Engineer: What is the target here?

Analyst: An F5/8 type C domain-containing protein from the rotifer *Brachionus calyciflorus*, perhaps shown as just one domain. Domains of this family often bind lipids or sugars at cell surfaces.

Engineer: Here are the sequences, the second being a 76-residue minibinder that serves as the first reference.
Target: MSDTPLAELDAIVSIAISNDENHPASNVIDGKDTTMWMTTGLLPQSLTISFPKVVEIKQILITSCKVRNLIIERSIKSHPTDFETCAEKSYKDENKKLQVGQYDLGKGVEARHLKFIISEAYDSFIAVQHIKCVFAKGSR
Starting binder: QRRTPIELVAEMMGSPERQAIRREVMAIATPAQIQRWVNANRDAAANRGPDESDAEFLQRLDDTHRRERDRIRAEQ

Predicted complex (target, then binder):
């Protein structure tokens, strides 16, 4: 279930500040190990993932390269506005290895839109392979 | 198992030579030279050719990194 690509759940990348045409931001939700998002501009860089309805998210998993600081914001509005920070992580430089960011959101965070902001990096560009979500399935 | 494309990118970006070049530029360059160096590397990354393979792209970025460092050395 956590391995289901977000694109198969009808999520879309609705906004990205910049894209390399060969490695667009939508690659982070396609579930393919052979694709990635590469940034093409100065920091900060961001992308927004939008869901067809408000979902409740318990965990986010991100696979990346050369990220130093990443902020996650959420919005429950129908348009991607009124974002609130719900997580932030500082990364080690893993040199030649990929970074795996795990964001445990406790009881869960409601979102219609998630914005991912790379605010600091270890190189002139970064890459992201996957953004995956673990959703809350049952109401309590 | 074969390396994925992002693993190959991570290998290039983490190379000791690339990191040493960055450290040198930050140590010897003026703020204007740093901005020019950053802009040149960003522009190289942004202008990938339509038929340029990932390997060719990464090599060209590495060459840009090195060439712009050499320019800064010469301006000292």

Analyst: Structures and outcomes alike come from computation; nobody has measured an affinity behind any verdict given here.

Engineer: What does the site on the target look like?

Analyst: Mostly loops, plus a few strand residues. Target residues M36, M38, L98, F125, A127 and V128 offer greasy surface. Around them sit acids (D20, D33, D123), lysines (K66, K96, K97) and polar residues such as H23, T40 and S124. In the starting model, binder helix 1 supplies I6, V9 and M13 to the greasy part, while R18 and R22 on helix 2 form salt bridges with D123.

Engineer: Take R18Y/A27S first. R18 has that salt bridge with target D123, and A27, also on helix 2, has no steady target contact. Is this double change predicted to hurt how the binder sticks to the target?

Analyst: No, it should help, by the predictions, and the mutant becomes the reference. Y18 swaps the salt bridge for a hydrogen bond to D123 and also lies against it, while S27 still touches nothing steadily. The binder shifts in its pose, so contacts move elsewhere too: Q35 gains a hydrogen bond to the backbone of T40, and D54 loses one to H23. Possibly an aromatic, polar side chain suits this spot with R22 still supplying positive charge, but the two changes aren't separated.

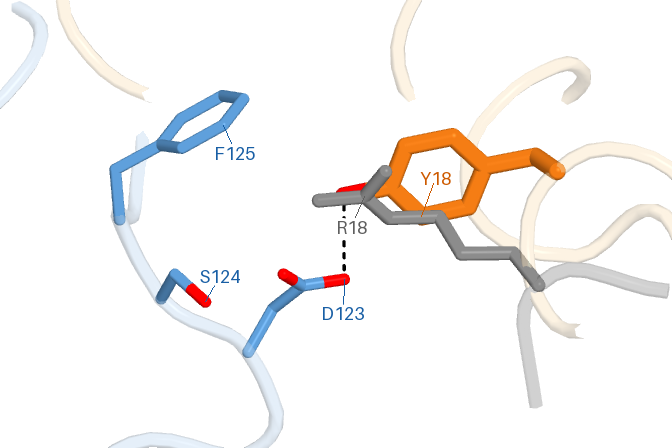
Close-up of R18Y, with the old side chain in gray, the new one in orange and target residues D123, S124 and F125 in blue. Here and below, any dashes link polar atoms that lie close in one sampled model; only those that persist from model to model count as bonds in the text.

Engineer: Next, P5W/N39S. P5, at the start of helix 1, rests against target T34; N39, on helix 3, makes only slight contact with T40. Does the pair strengthen the predicted binding?

Analyst: No, binding is predicted to get much weaker, so the reference stays. The model gives no trustworthy placement for this mutant, which leaves no new contacts to interpret. Tryptophan is far bulkier than proline and may not fit beside T34, though N39S could contribute.

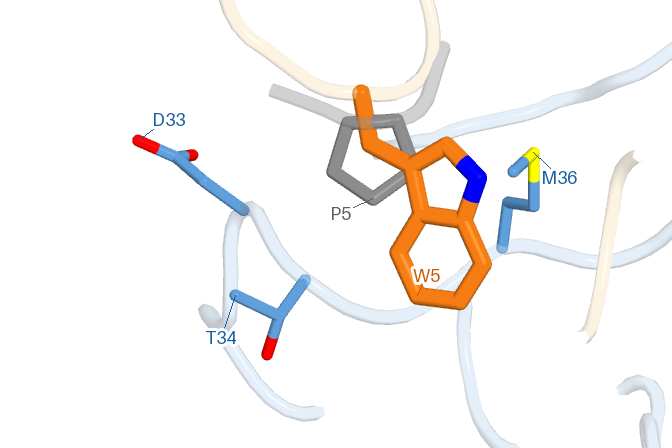
Close-up of P5W, with target residues D33, T34 and M36.

Engineer: Then a smaller residue at the same place: P5A, joined by M26R. P5 touches T34, and M26 on helix 2 just grazes S124. Does P5A/M26R disrupt the predicted association?

Analyst: Yes, association is predicted to be disrupted, and the reference is unchanged. A5 still touches T34, and its backbone gains a hydrogen bond with the backbone of D33. R26 finds no steady partner. Elsewhere I6 loses M36, and both Q35 and R42 lose T40. Alanine offers less surface than proline, which may matter, but neither change is isolated.

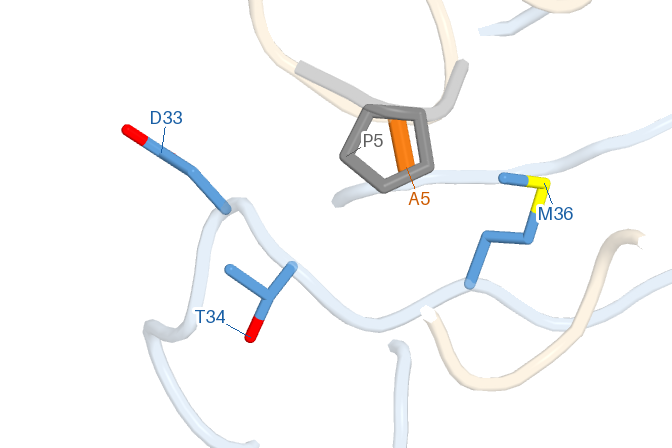
Close-up of P5A, with target residues D33, T34 and M36.

Engineer: Now I6E/Y18K. I6 on helix 1 is buried among target residues M36, S64, C65, L98, A127, V128 and Q129, and Y18 has its hydrogen bond to D123. Does this mutant confer improved recognition in the predictions?

Analyst: No, recognition is predicted to worsen greatly. The reference holds. Again the modelled pose can't be trusted, so the new contacts are unknown. A negative charge among mostly greasy neighbors is a likely problem at position 6; the share owed to Y18K can't be told.

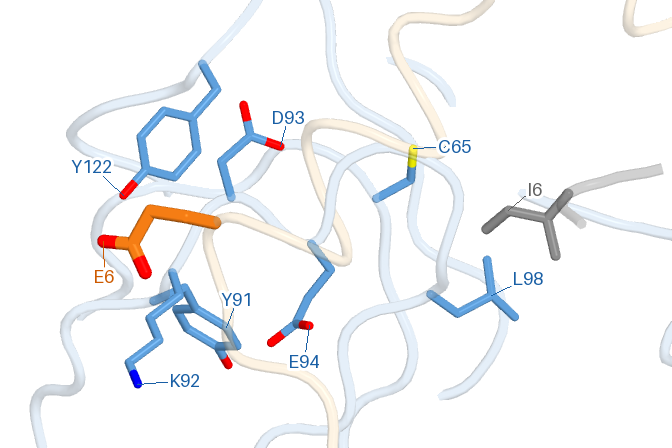
Close-up of I6E, laid onto the earlier design's pose, with target residues C65, Y91, K92, D93, E94, L98 and Y122.

Engineer: A single change on helix 3: N41V. N41 lies against target F125. Would V41 be expected to hurt the binder's grip?

Analyst: No, it should help, and by a large margin in the predictions. N41V joins the reference. V41 touches the same F125, and the only listed loss is A10's contact with K97. A greasy side chain probably suits an aromatic neighbor better than asparagine's polar one.

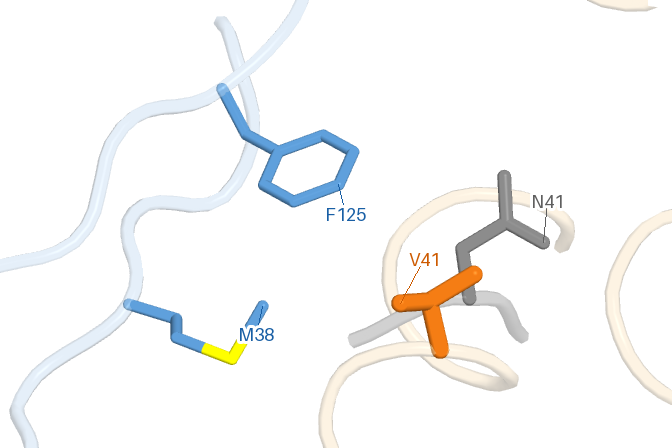
Close-up of N41V, with target residues M38 and F125.

Engineer: Next is A46G, in the loop after helix 3. A46 has only a light touch on target H23. Does the change strengthen predicted binding?

Analyst: No, binding is predicted to get weaker, and A46 stays in the reference. G46 has the same light touch on H23. The losses are elsewhere: I6 leaves S64, V9 leaves M36, and Q19 drops a hydrogen bond to D123. The contacts at position 46 itself don't explain the result.

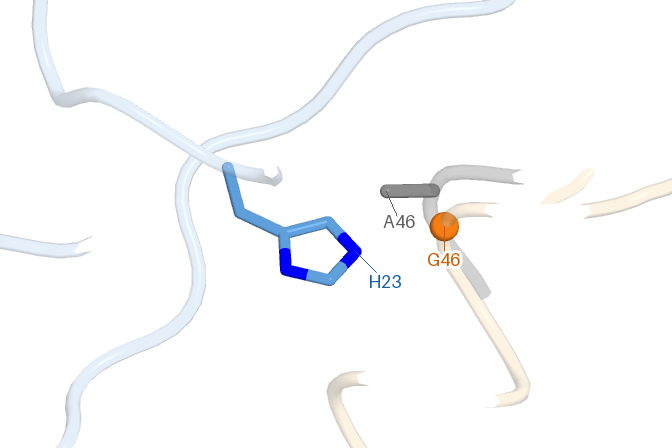
Close-up of A46G, with target residue H23.

Engineer: Back to position 6, with I6F alone. I6 touches M36, S64, L98, A127, V128 and Q129. Does a larger greasy residue disrupt the predicted association?

Analyst: Yes, association is predicted to be strongly disrupted, so I6 remains. F6 keeps all those neighbors and adds T63 and C65, while E7 loses L98. More contacts come with a much worse prediction; the ring is perhaps too large for the space isoleucine fills.

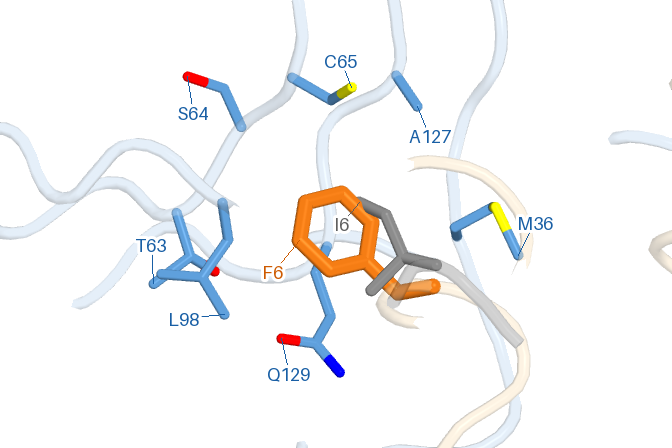
Close-up of I6F, with target residues M36, T63, S64, C65, L98, A127 and Q129.

Engineer: And I6T/R22N? I6 has the neighbors just named, and R22 on helix 2 has its salt bridge with D123. Does this mutant confer improved recognition, as modelled?

Analyst: No, recognition is predicted to worsen, and the reference stays put. T6 keeps only M36, L98 and Q129. N22 makes hydrogen bonds to D123 and S124, but the salt bridge is gone. New contacts appear elsewhere, including a T4 hydrogen bond to Q129. Threonine is smaller and more polar than isoleucine, and asparagine has no charge to offer D123; either could be at fault.

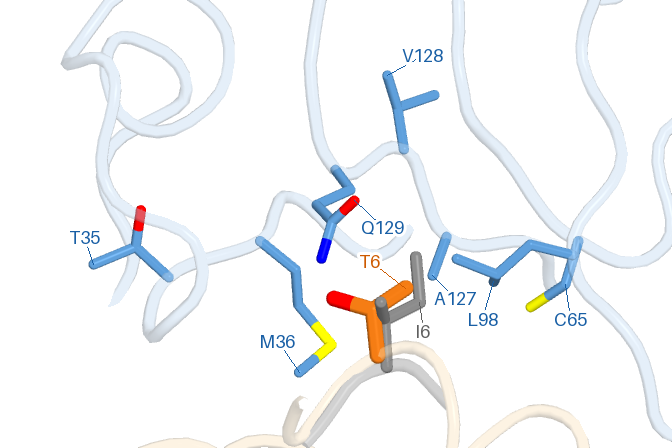
Close-up of I6T, with target residues T35, M36, C65, L98, A127, V128 and Q129.

Engineer: Two loop positions now, T4P/N47P. T4 rests against target D33, and N47 has no steady target contact. Is the pair predicted to hurt binding?

Analyst: No, it's expected to help, and both prolines enter the reference. P4 still rests against D33, while P47 now touches N22. V9 gains M38 and R42 gains F125, though D43 ends up near D20, which has the same charge. The added surface against N22 may help, but the prolines aren't tested apart.

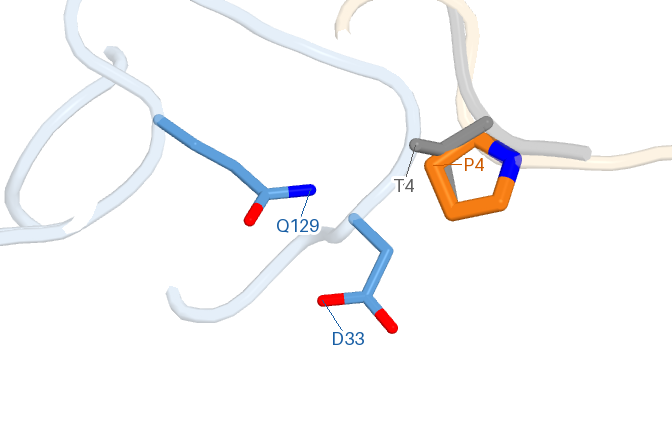
Close-up of T4P, with target residues D33 and Q129.

Engineer: Next, P4T/I6F, which restores the starting residue at position 4 and puts phenylalanine at 6 again. P4 touches D33; I6 touches M36, C65, L98, A127, V128 and Q129. Does this strengthen the predicted binding?

Analyst: No, binding is predicted to get much weaker, and the reference keeps P4 and I6. T4 still meets D33. F6 gains T63 and S64 but loses V128, and E7 again loses L98. The result is in line with I6F alone, so ring size is again the likely trouble; what P4T adds is unclear.

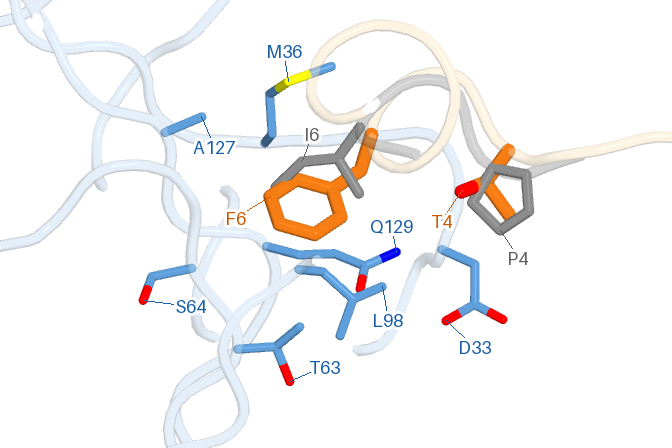
Close-up of I6F and P4T, with target residues D33, M36, T63, S64, L98, A127 and Q129.

Engineer: M13R/Q19Y, then. M13 on helix 1 lies against K66, D123 and F125, and Q19 on helix 2 lightly touches K66 and D123. Does this mutant disrupt the predicted association?

Analyst: No, association is predicted to be about unaffected, so the reference isn't replaced. R13 keeps all three neighbors, adds a salt bridge with D123 and makes a hydrogen bond to the backbone of F125; its own backbone bonds to K66. Y19 makes hydrogen bonds to K66, D93 and N95. I6 loses V128. The new polar contacts bring no net gain, perhaps because R13 also sits beside K66, a like charge.

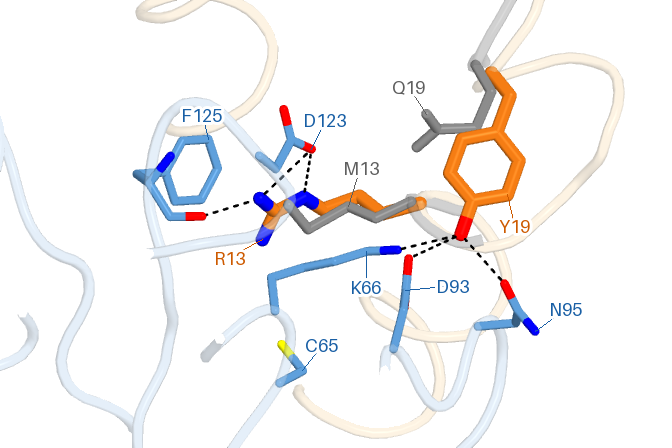
Close-up of M13R and Q19Y, with target residues C65, K66, D93, N95, D123 and F125.

Engineer: On helix 3, V41T/A45E. V41 lies against F125, and A45 makes a hydrogen bond to H23 through its backbone. Do these changes confer improved predicted recognition?

Analyst: No, recognition is predicted to worsen greatly; V41 and A45 stay. T41 still touches F125. E45 lies against H23 and M38, without the backbone hydrogen bond. V9 loses M38, and R42 trades F125 for D20. Both changes put more polar groups beside greasy residues, a plausible cause, though they can't be weighed separately.

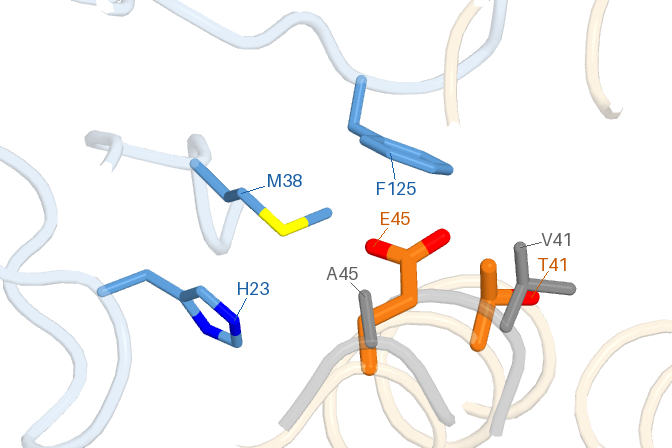
Close-up of A45E and V41T, with target residues H23, M38 and F125.

Engineer: How about M13Y/R22E? M13 touches K66, D123 and F125; R22 has its salt bridge with D123 and a hydrogen bond to S124. Would this mutant be predicted to hurt binding?

Analyst: Yes, it's predicted to hurt badly, and the reference stands. Y13 keeps only F125. E22 still bonds to S124 but now faces D123 with the same negative charge. That repulsion is a likely factor, with M13Y's part unresolved.

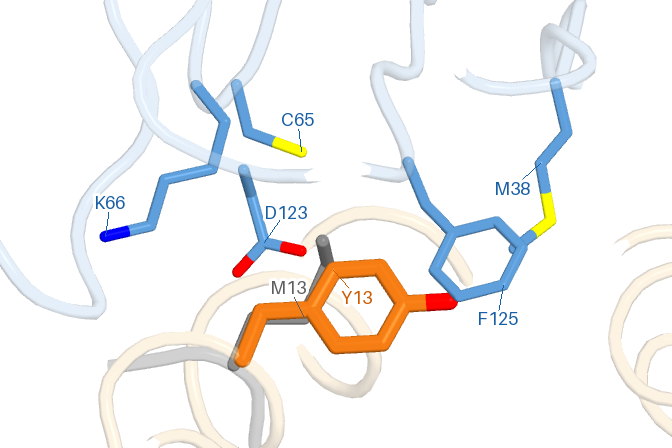
Close-up of M13Y, with target residues M38, C65, K66, D123 and F125.

Engineer: R22Y/A45I next. R22 has the same bonds to D123 and S124, and A45 its backbone hydrogen bond to H23. Does the pair strengthen predicted binding?

Analyst: No, binding is predicted to get weaker, and neither change is kept. Y22 touches D123 and S124 but has no salt bridge. I45 keeps the backbone bond and adds contact with H23, M36 and M38, while V9 loses M38. Losing the positive charge facing D123 may cost more than the new greasy contacts return, but the pair doesn't isolate it.

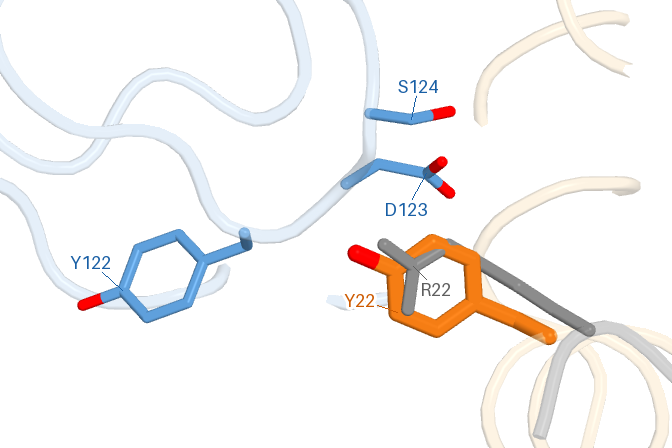
Close-up of R22Y, with target residues Y122, D123 and S124.

Engineer: G14E alone, at helix 1. G14 makes only light contact with K66, N95 and K96. Does it disrupt the predicted association?

Analyst: Yes, association is predicted to be disrupted, so G14 stays. E14 forms a salt bridge with K66, yet it also comes near D93, another acid, which may offset the gain. Elsewhere V9 loses M38 and R42 loses F125.

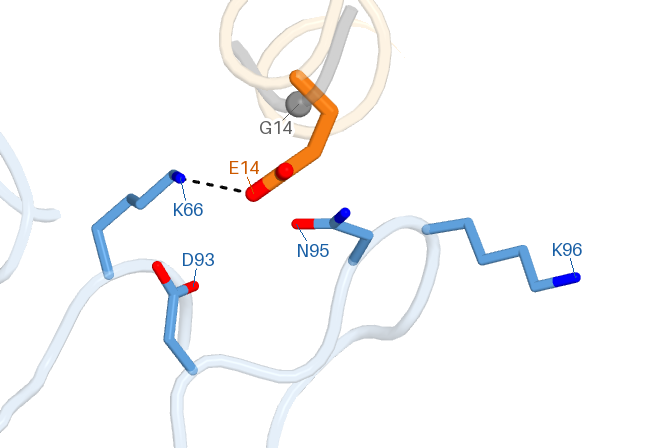
Close-up of G14E, with target residues K66, D93, N95 and K96.

Engineer: Two leucines: A10L/A45L. A10 on helix 1 is lightly in touch with C65, N95, K96, K97 and L98; A45 has the backbone bond to H23. Does this confer improved predicted recognition?

Analyst: No, recognition is predicted to worsen greatly, and both alanines remain. L10 settles against K96, K97 and L98. L45 keeps the backbone bond and adds H23, M36 and M38. V9 loses M38 and R42 loses F125. The extra bulk may crowd contacts that alanine leaves room for, at one site or both.

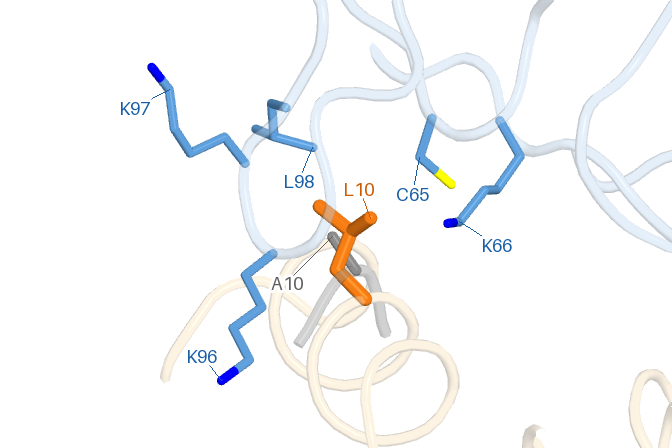
Close-up of A10L, with target residues C65, K66, K96, K97 and L98.

Engineer: R42H, on helix 3. R42 touches M38, T40 and F125. Is H42 predicted to hurt binding?

Analyst: No, likely no real effect, and the reference keeps R42. H42 holds those three neighbors and adds D20 and T39, with a side-chain hydrogen bond to the backbone of T39 and a backbone one to H23. V9 loses M38 and R22 loses its bond to S124. Those losses may balance the gains.

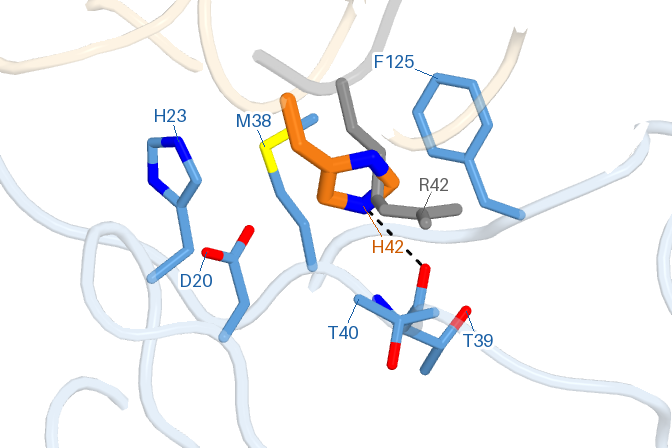
Close-up of R42H, with target residues D20, H23, M38, T39, T40 and F125.

Engineer: And A45F by itself, where A45 has the backbone bond to H23. Does it strengthen predicted binding?

Analyst: No, binding is predicted to get weaker, and A45 stays. F45 lies against M38, but the backbone bond to H23 is gone. The large ring probably doesn't fit here without disturbing that bond.

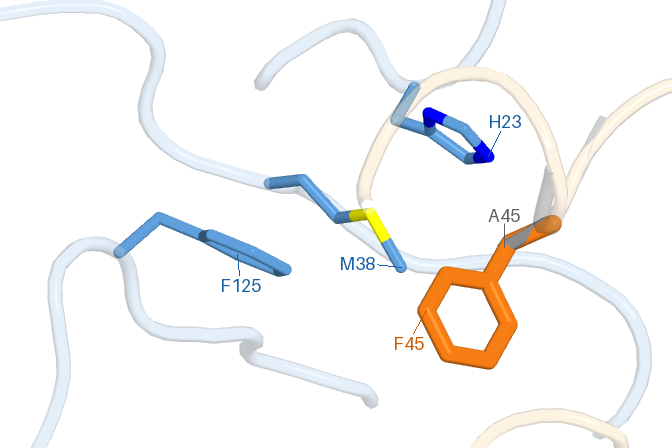
Close-up of A45F, with target residues H23, M38 and F125.

Engineer: So which design is the overall best?

Analyst: The reference carrying T4P, R18Y, A27S, N41V and N47P, predicted to be far better than the start, with a confidently modelled interface.
Final binder: QRRPPIELVAEMMGSPEYQAIRREVMSIATPAQIQRWVNAVRDAAAPRGPDESDAEFLQRLDDTHRRERDRIRAEQ

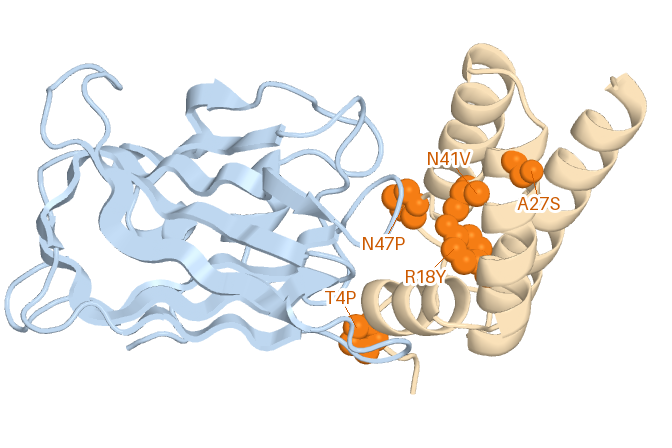
The whole final complex, with the target in pale blue, the binder in pale orange and the side chains that differ from the start as orange spheres.

Engineer: What does this target want from a binder?

Analyst: The predictions favor a mid-sized greasy side chain at position 6, filling the patch around M36, L98 and A127. Isoleucine beats phenylalanine there in a direct test; threonine and glutamate also do worse, but in company. At 41, beside F125, valine clearly beats asparagine.

Facing D123, they favor arginine at 22: asparagine, glutamate and tyrosine all come with worse predictions, each alongside another change. Y18 shares that acid, and M13 covers K66, D123 and F125. Arginine at 13 appears tolerable, as does histidine at 42.

Small residues are favored at 14 and 45, where G14E and A45F each do worse alone, and probably at 10. A46 is better kept, for reasons the contacts don't show. Proline looks suitable at 5, and at 4 and 47, with less certainty because those changes came in pairs.

What to avoid is acid near D123 or D93, charge in the greasy patch, and bulk where alanine or isoleucine already fits. Added contacts alone are a poor guide: I6F gains neighbors and is still predicted to be much worse.